Designing a minibinder against a salmonid galectin

How does a small protein grip a surface where charged side chains lie among nonpolar and aromatic ones? Covering a nonpolar group tends to pay, while taking water away from a charge costs energy unless a polar partner replaces it. That is the problem posed by the strands and loops of our target, a galectin from Salmoninae.

Target sequence: MDYQQPFCNPSVPFTGSIQGGLHEGKTITVTGRVLPGARRFHVNLQCGSEDKPDVALHFNPRYDESKHHVACNTMLCSKWGPEERKYYIPMTQEERFTLIFLVNRDSYSVIVNGVHFMEYLHRMLITRVDTIFVYGDVEIECIAFSNPAVTGLQKQPANQAVVM

Starting binder, 63 residues: MKNVKVEPEIDEEGNDIVRVRWKDDDTEMVITGVVDYEVKGDYLYQYYADGSQYKSRIAKLEN

The predicted pose of the binder on its target:
């Protein structure tokens, strides 16, 4: 069984392990609510929880600038790379949201409230990513994990056990 | 059919940037610190002074 128990009602800031790390087809589902008057928050898919860890995906809605936007970036060796911005924030202040990160071979697909929001091309090996971190003006109800469906006879029990 | 516009610009602080605008909506991607760039197929290749490279997908998913 390659199931990881969800984190239920974690306090923010929150740090949690991603059991087995990331691999193609993995999904991470974050349900929560943006706080009233929120300025910004972020969700990191990252490598450990040390100070200034490598961050594969920094997903950062920003409500406190003249043009609201979501900024995404990667931190490698304590340096941010080129910042990608989308001038639309799909999660509304005070409302519940469902945020899904789907790990594809070449990218993350970010889906919010059932609607595809953006794609973020991988800038580092996804097998290094073993930690989710949440910070800022957000309340989290649940962080849940799912693995890809395994078709037919190609199932590999050892990999399944490790992912669990 | 591409519906994206990729333009080099200089921001208000004098930094070189590359701005990607999609024709169909009011969204953009801003990439900073590049010394050169190249559009190949669905990707924007970015080259930096330290020799590092990045690529960003610029094709819209519904294409």
């Amino acid at each position: 069984m390659d199931y990881q128990q969800p984190f239920c009602n974690p306090s923010v800031p929150f740090t949690g392990s991603i059991q087995g790390g990331l691999h193609e087809g993995k999904t991470i589902t974050v349900t929560g609510r943006v706080l009233p008057g929120a300025r910004r928050f972020h969700v990191n898919l990252q490598c450990g929880s040390e100070d200034k860890p490598d961050v594969a995906l920094h997903f950062n809605p920003r409500y406190d600038e003249s043009k609201h936007h979501v900024a995404c970036n990667t931190m490698l060796c304590s340096k941010w790379g080129p910042e990608e911005r989308k001038y639309y924030i799909p999660m509304t202040q005070e409302e519940r949201f469902t945020l899904i990160f789907l790990v594809n071979r070449d990218s993350y697909s970010v889906i919010v409230n059932g609607v595809h929001f953006m794609e973020y091309l991988h800038r580092m090996l996804i097998t290094r990513v073993d930690t989710i971190f949440v910070y800022g003006d957000v309340e989290i109800e649940c962080i849940a994990f799912s693995n890809p469906a395994v078709t037919g006879l190609q199932k590999q029990p050892a990999n399944q056990a490790v992912v669990m | 059919m591409k519906n994206v516009k990729v333009e080099p610009e200089i921001d208000e602080e004098g930094n070189d940037i590359v701005r990607v605008r999609w024709k169909d909506d009011d969204t953009e991607m801003v990439i900073t610190g590049v010394v050169d760039y190249e559009v190949k197929g669905d990707y924007l290749y970015q080259y930096y002074a330290d020799g590092s490279q990045y690529k960003s997908r610029i094709a819209k998913l519904e294409n």

Every structure and outcome here is computed rather than measured, with each effect judged by comparing modelled interfaces. Mutations are always in the binder, and each mutant is built on the current lead, the best design so far.

1. Problem: M29Q changes the binder's third strand, whose contacts are unknown because the starting design has no reliable placement on the target. Quick sanity check: gain, loss, or wash? Solution: A predicted loss. Glutamine is more polar than methionine, but the mutant is also unplaced, so no contact explains the result.

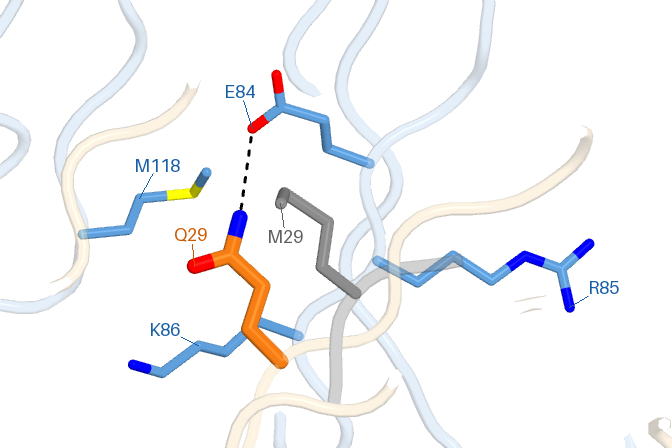
M29Q near target E84, R85 and K86, with the old side chain gray, the new one orange and target residues blue. Dashes in these pictures mark polar contacts in a single prediction; some don't hold up in repeat predictions, and the text doesn't count them.

2. Problem: T27S removes a methyl group from the same strand. Is predicted binding tightened or loosened? Solution: Seemingly neither. The binder's position stays uncertain, and T27 is retained.

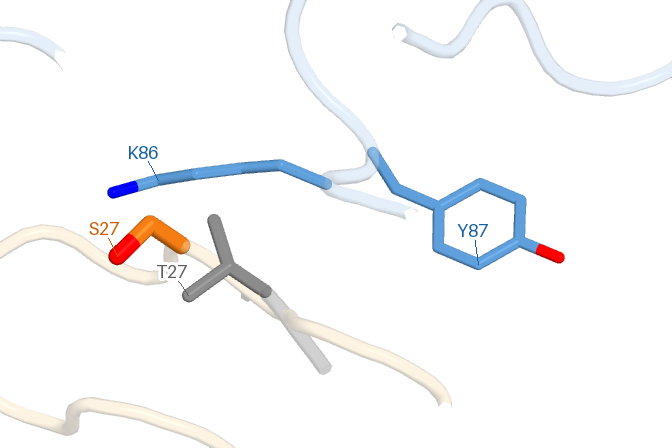
T27S with target K86 and Y87.

3. Problem: M29K adds a positive charge to the third strand, and L61S makes a loop residue small and polar. Is this an improvement over the current lead? Solution: No, it is a predicted step backward. With no dependable structure, we cannot apportion the blame.

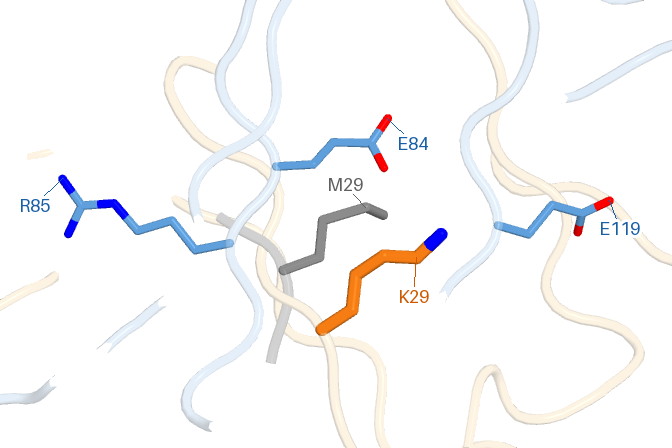
M29K with target E84, R85 and E119.

4. Problem: E28S removes a negative charge from the third strand. Relative to the current lead, is this a tighter or a looser binder? Solution: Neither; predicted affinity is about the same. Its placement remains unresolved, and E28 stays.

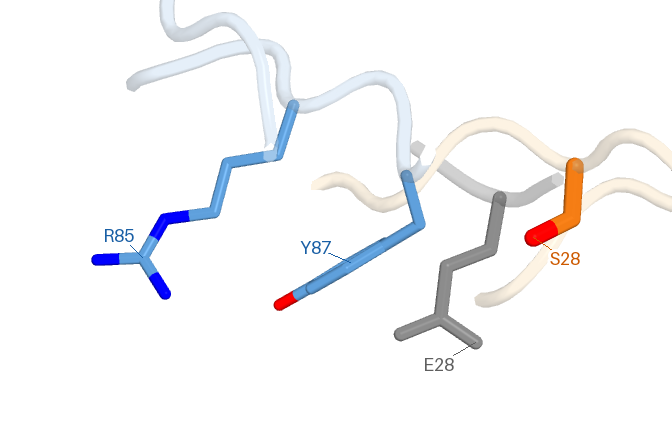
E28S with target R85 and Y87.

5. Problem: Hypothetically, would M29L, together with Q46T in the fifth strand, make binding worse or better? Solution: Neither better nor worse, by prediction. These branched side chains bring no settled binding mode, so the starting design remains the current lead.

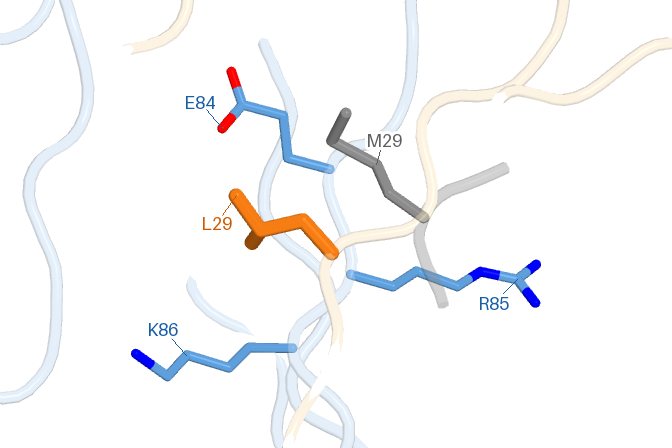
M29L with target E84, R85 and K86.

6. Problem: M1L alters the first residue, and R57F trades a charge for an aromatic ring in the sixth strand. Neither old residue has known contacts. Gain, loss, or wash? Solution: A predicted gain. The binder now takes a definite position, with its F57 against target E119 and L121, while its L1 makes no lasting contact. The ring is the likelier contributor, since it can cover leucine and the carbon stem of glutamate. Both mutations are carried forward.

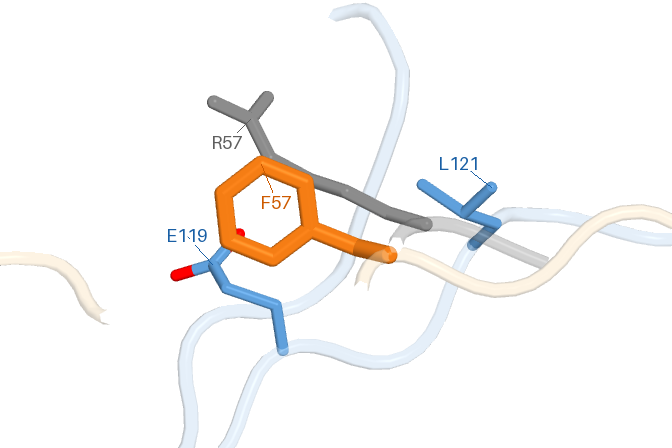
R57F with target E119 and L121.

7. Problem: Binder Y43, in the fifth strand, rests on target L121, as does binder F57, which also meets target E119. With Y43I and F57I, is binding tightened or loosened? Solution: Loosened, by the look of the prediction. The placement becomes uncertain again. Isoleucine is hydrophobic, so perhaps this patch needs the breadth of a ring at one or both positions.

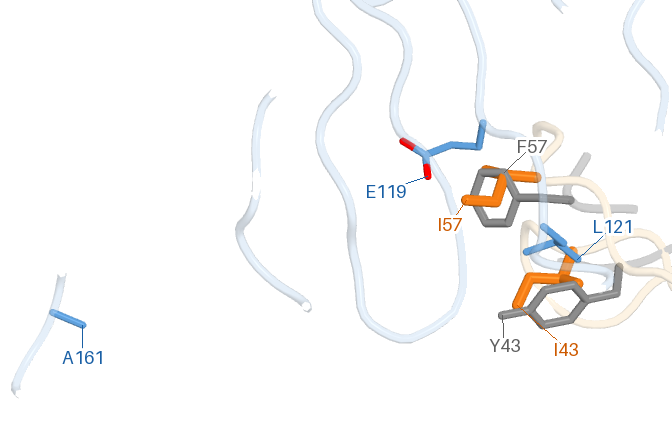
Y43I and F57I with target E119 and L121.

8. Problem: Binder L61 lies in a loop against target H116 and E119. Is the L61I mutant an improvement over the current lead? Solution: Yes, a predicted improvement, and it is kept. Isoleucine touches the same target residues, so no new partner explains the gain. Branching closer to the backbone may simply fit this surface better.

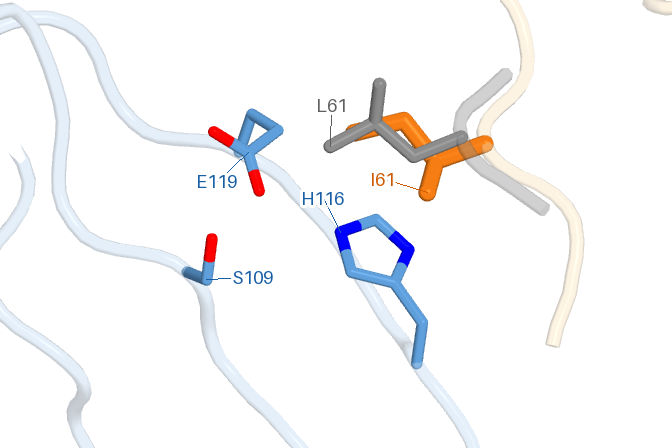
L61I with target S109, H116 and E119.

9. Problem: In the sixth strand, binder S56 hydrogen-bonds to target E84, and its neighbor F57 covers target E119 and L121. Do S56T and F57E give a tighter or a looser binder? Solution: Far looser, as modelled, with no trustworthy placement. A new negative charge beside target E119 could be repelled, and threonine's methyl could crowd the hydrogen bond.

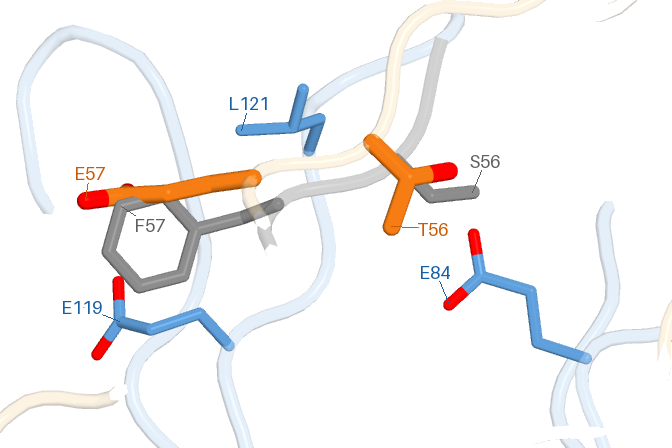
S56T and F57E laid onto the earlier design's pose, with target E84, E119 and L121.

10. Problem: Suppose S56V alone replaces the serine bonded to target E84. Would binding be worse or better? Solution: Much worse in the prediction, and the binder loses its defined position. Valine has no hydroxyl to offer the carboxylate and is bulkier, so this spot probably calls for a small hydrogen-bond donor.

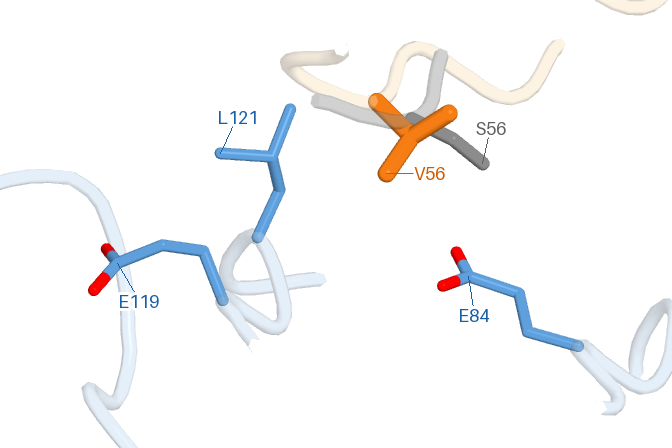
S56V laid onto the earlier design's pose, with target E84, E119 and L121.

11. Problem: Binder K55, in the sixth strand, leans on target L121, and the binder's terminal N63 touches target V115. A quick check on K55I with N63A: gain, loss, or wash? Solution: A computed loss. The isoleucine still meets target L121, but the alanine has no persistent partner. The cost may come from that missing contact or from losing lysine's charge and reach.

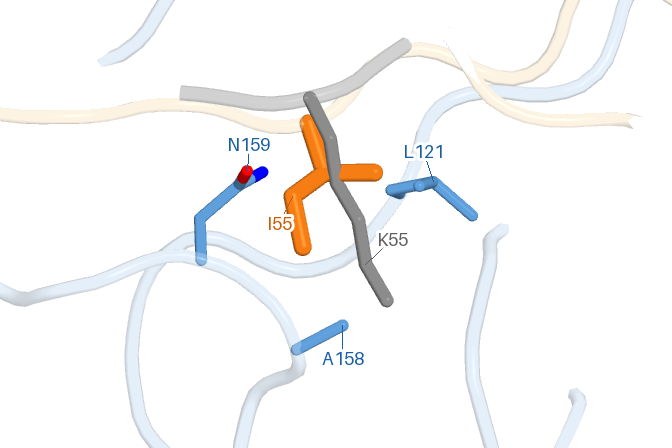
K55I with target L121, A158 and N159.

12. Problem: Y43W enlarges the ring on target L121, and S56R lengthens the residue bonded to target E84. Is binding tightened or loosened? Solution: Greatly loosened, according to the model, which no longer places the binder reliably. Arginine might seem a natural partner for glutamate, but either enlarged side chain may lack room.

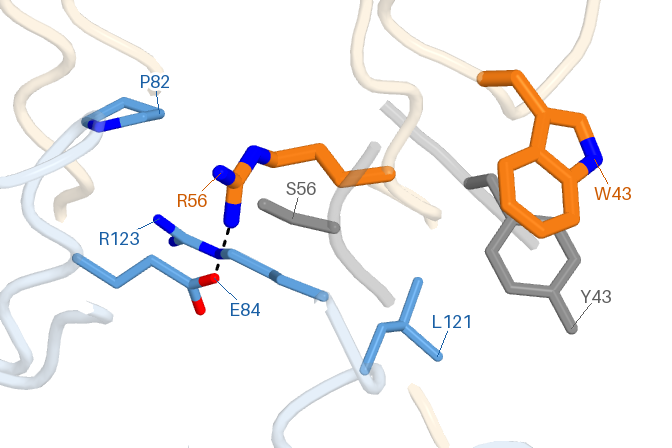
Y43W and S56R with target P82, E84, L121 and R123.

13. Problem: S56Q puts an amide where serine bonds to target E84, and F57V shrinks the residue on target E119 and L121. Does this improve on the current lead? Solution: No, the prediction is a step backward. The binder sits differently, with its Q56 against target R123 and its V57 against target L121. Neither keeps the old glutamate contact, which suggests that the pair cannot support the earlier arrangement.

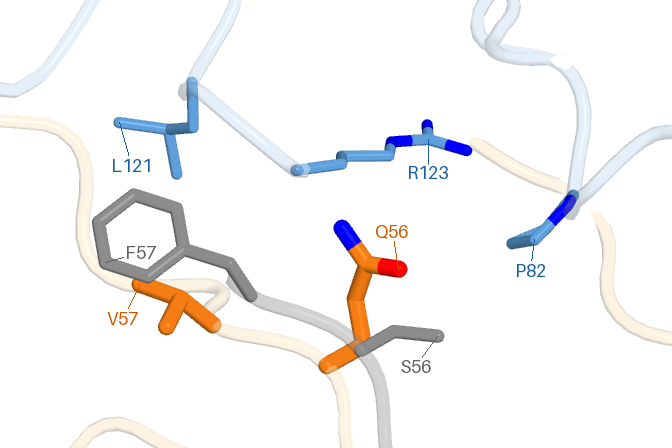
S56Q and F57V, with the old binder laid onto the new pose, near target P82, L121 and R123.

14. Problem: Binder F57 contacts target E119 and L121, and binder I61 contacts target H116 and E119. Relative to the current lead, is the F57R and I61L mutant tighter or looser? Solution: Far looser, by prediction, with no clear binding mode. This sequence differs from mutant 6 only at position 57, so phenylalanine appears to be what settles that design on the target; M1L alone does not suffice.

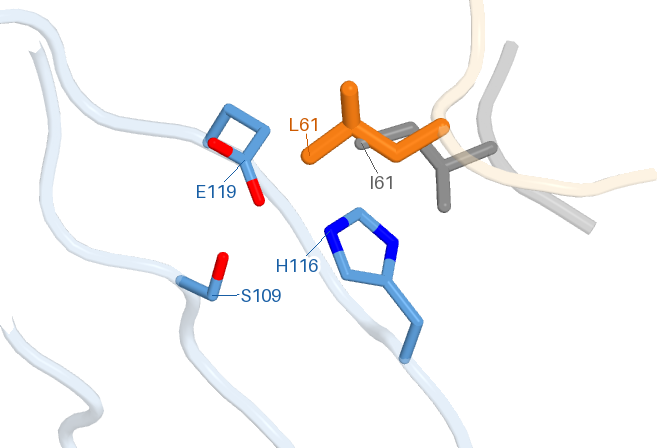
I61L laid onto the earlier design's pose, with target S109, H116 and E119.

15. Problem: Imagine F57K at the contact with target E119 and L121, plus N63S at the contact with target V115. Worse or better? Solution: Predicted binding is much worse, and the contacts become indeterminate. Lysine could in principle pair with glutamate, yet a flexible charged chain is probably a poor substitute for the ring. N63S may share the blame.

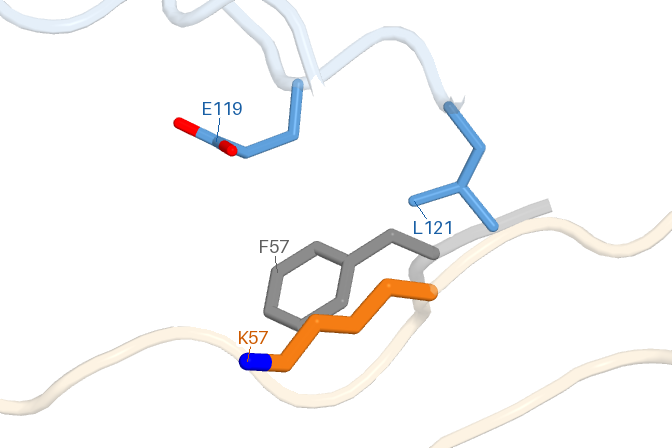
F57K laid onto the earlier design's pose, with target E119 and L121.

16. Problem: Binder E28 shares a backbone hydrogen bond with target Y87, while binder Q53, in the sixth strand, has no regular partner. Are E28D and Q53E a gain, a loss, or a wash? Solution: A predicted wash, so neither is kept. The bond survives, presumably because it needs no side-chain atoms. Nearby, binder T27 picks up target Y88, while binder M29 leaves target E84.

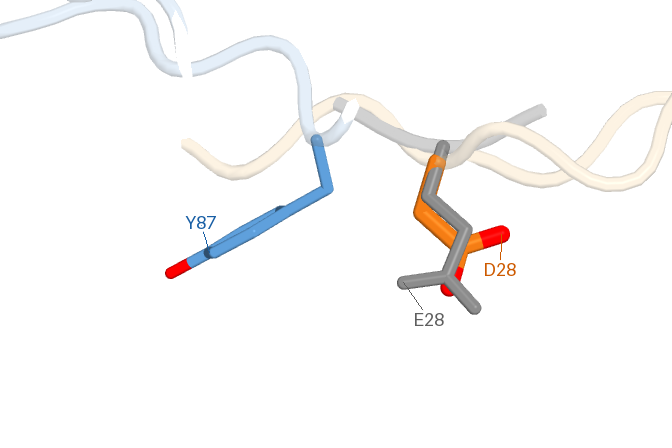
E28D with target Y87.

17. Problem: In the binder's fifth strand, Y43 rests on target L121 and Y48 on target P82. With Y43F and Y48H, is binding tightened or loosened? Solution: Greatly tightened, by the look of the model, and this becomes the current lead. Both new rings keep the old partners. Elsewhere, binder M29 shifts from target E84 to K86, and binder T32 gains hydrogen bonding to the backbone of target E83. Smaller rings may let the third strand seat more closely, though neither mutation is tested alone.

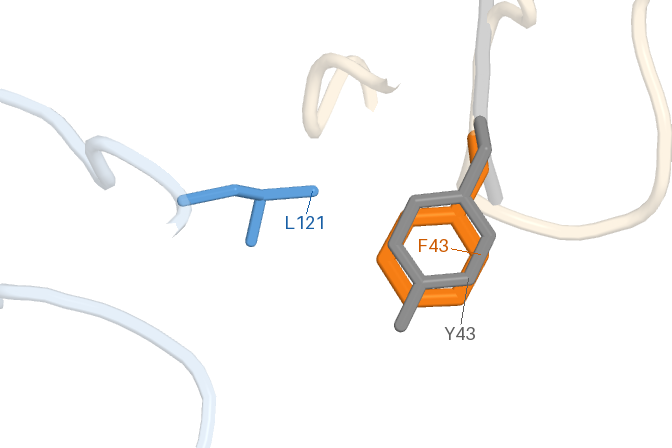
Y43F with target L121.

18. Problem: Binder Q46 only grazes target P82 and E84, while binder Y54, in the sixth strand, lies against target P82 and R123. Do Q46K and Y54E improve on the current lead? Solution: No, they are a large predicted step backward, leaving the placement in doubt. Losing an aromatic face against proline and arginine is a plausible cause, but the added lysine may also matter.

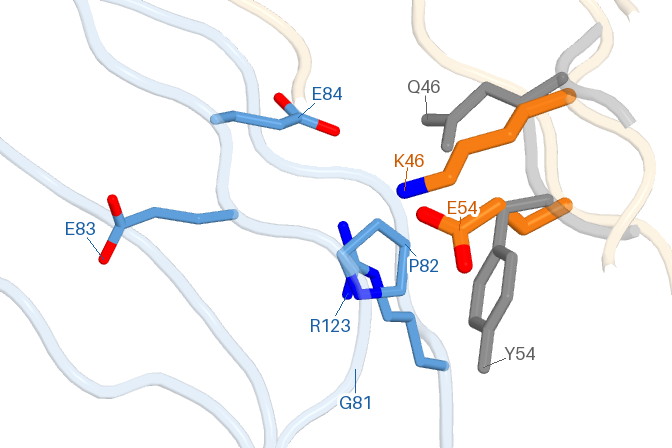
Q46K and Y54E laid onto the earlier design's pose, with target P82, E84 and R123.

The best design overall is mutant 17, which carries M1L, Y43F, Y48H, R57F and L61I. It is predicted to bind far better than the start, and its interface is modelled with confidence.

Final sequence: LKNVKVEPEIDEEGNDIVRVRWKDDDTEMVITGVVDYEVKGDFLYQYHADGSQYKSFIAKIEN

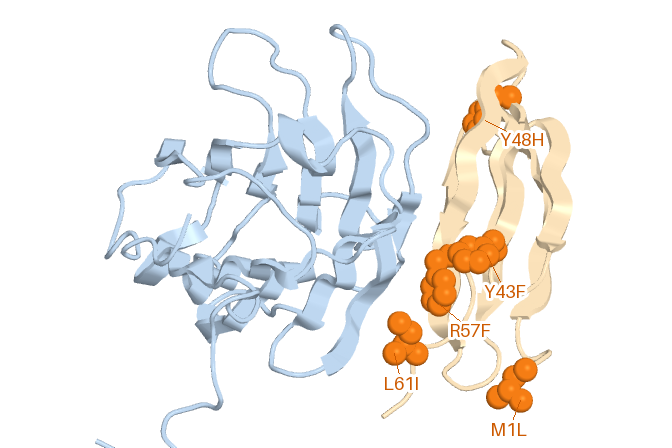
The final complex, with the target pale blue, the binder pale orange and side chains that differ from the start as orange spheres.

So what does this target want? The predictions favor a binder strand paired along its backbone: binder E28, V30 and T32 hydrogen-bond to the main chain of target Y87, R85 and E83, respectively. Between them, binder M29 lies against target R85 and K86, and binder I31 against target E84. Binder position 28 appears tolerant of other small polar or acidic side chains.

Beside that strand, they favor closely fitted rings and nonpolar packing. Binder F57 covers target E119 and L121, binder F43 and K55 also gather on that leucine, and isoleucine outperforms leucine at binder position 61, against target H116 and E119. Binder H48 and Y54 present rings to target P82, with the tyrosine also reaching target R123. The small hydroxyl-bearing S56 of the binder serves target E84.

The predictions argue against valine at binder position 56 and arginine at 57. With less certainty, because the mutations come in pairs, they also disfavor other larger residues at 56, other charged or aliphatic residues at 57, isoleucine or tryptophan at 43, and glutamate at 54. Despite the many charges on this site, the modelled interface favors backbone pairing and snug packing over added opposite charges.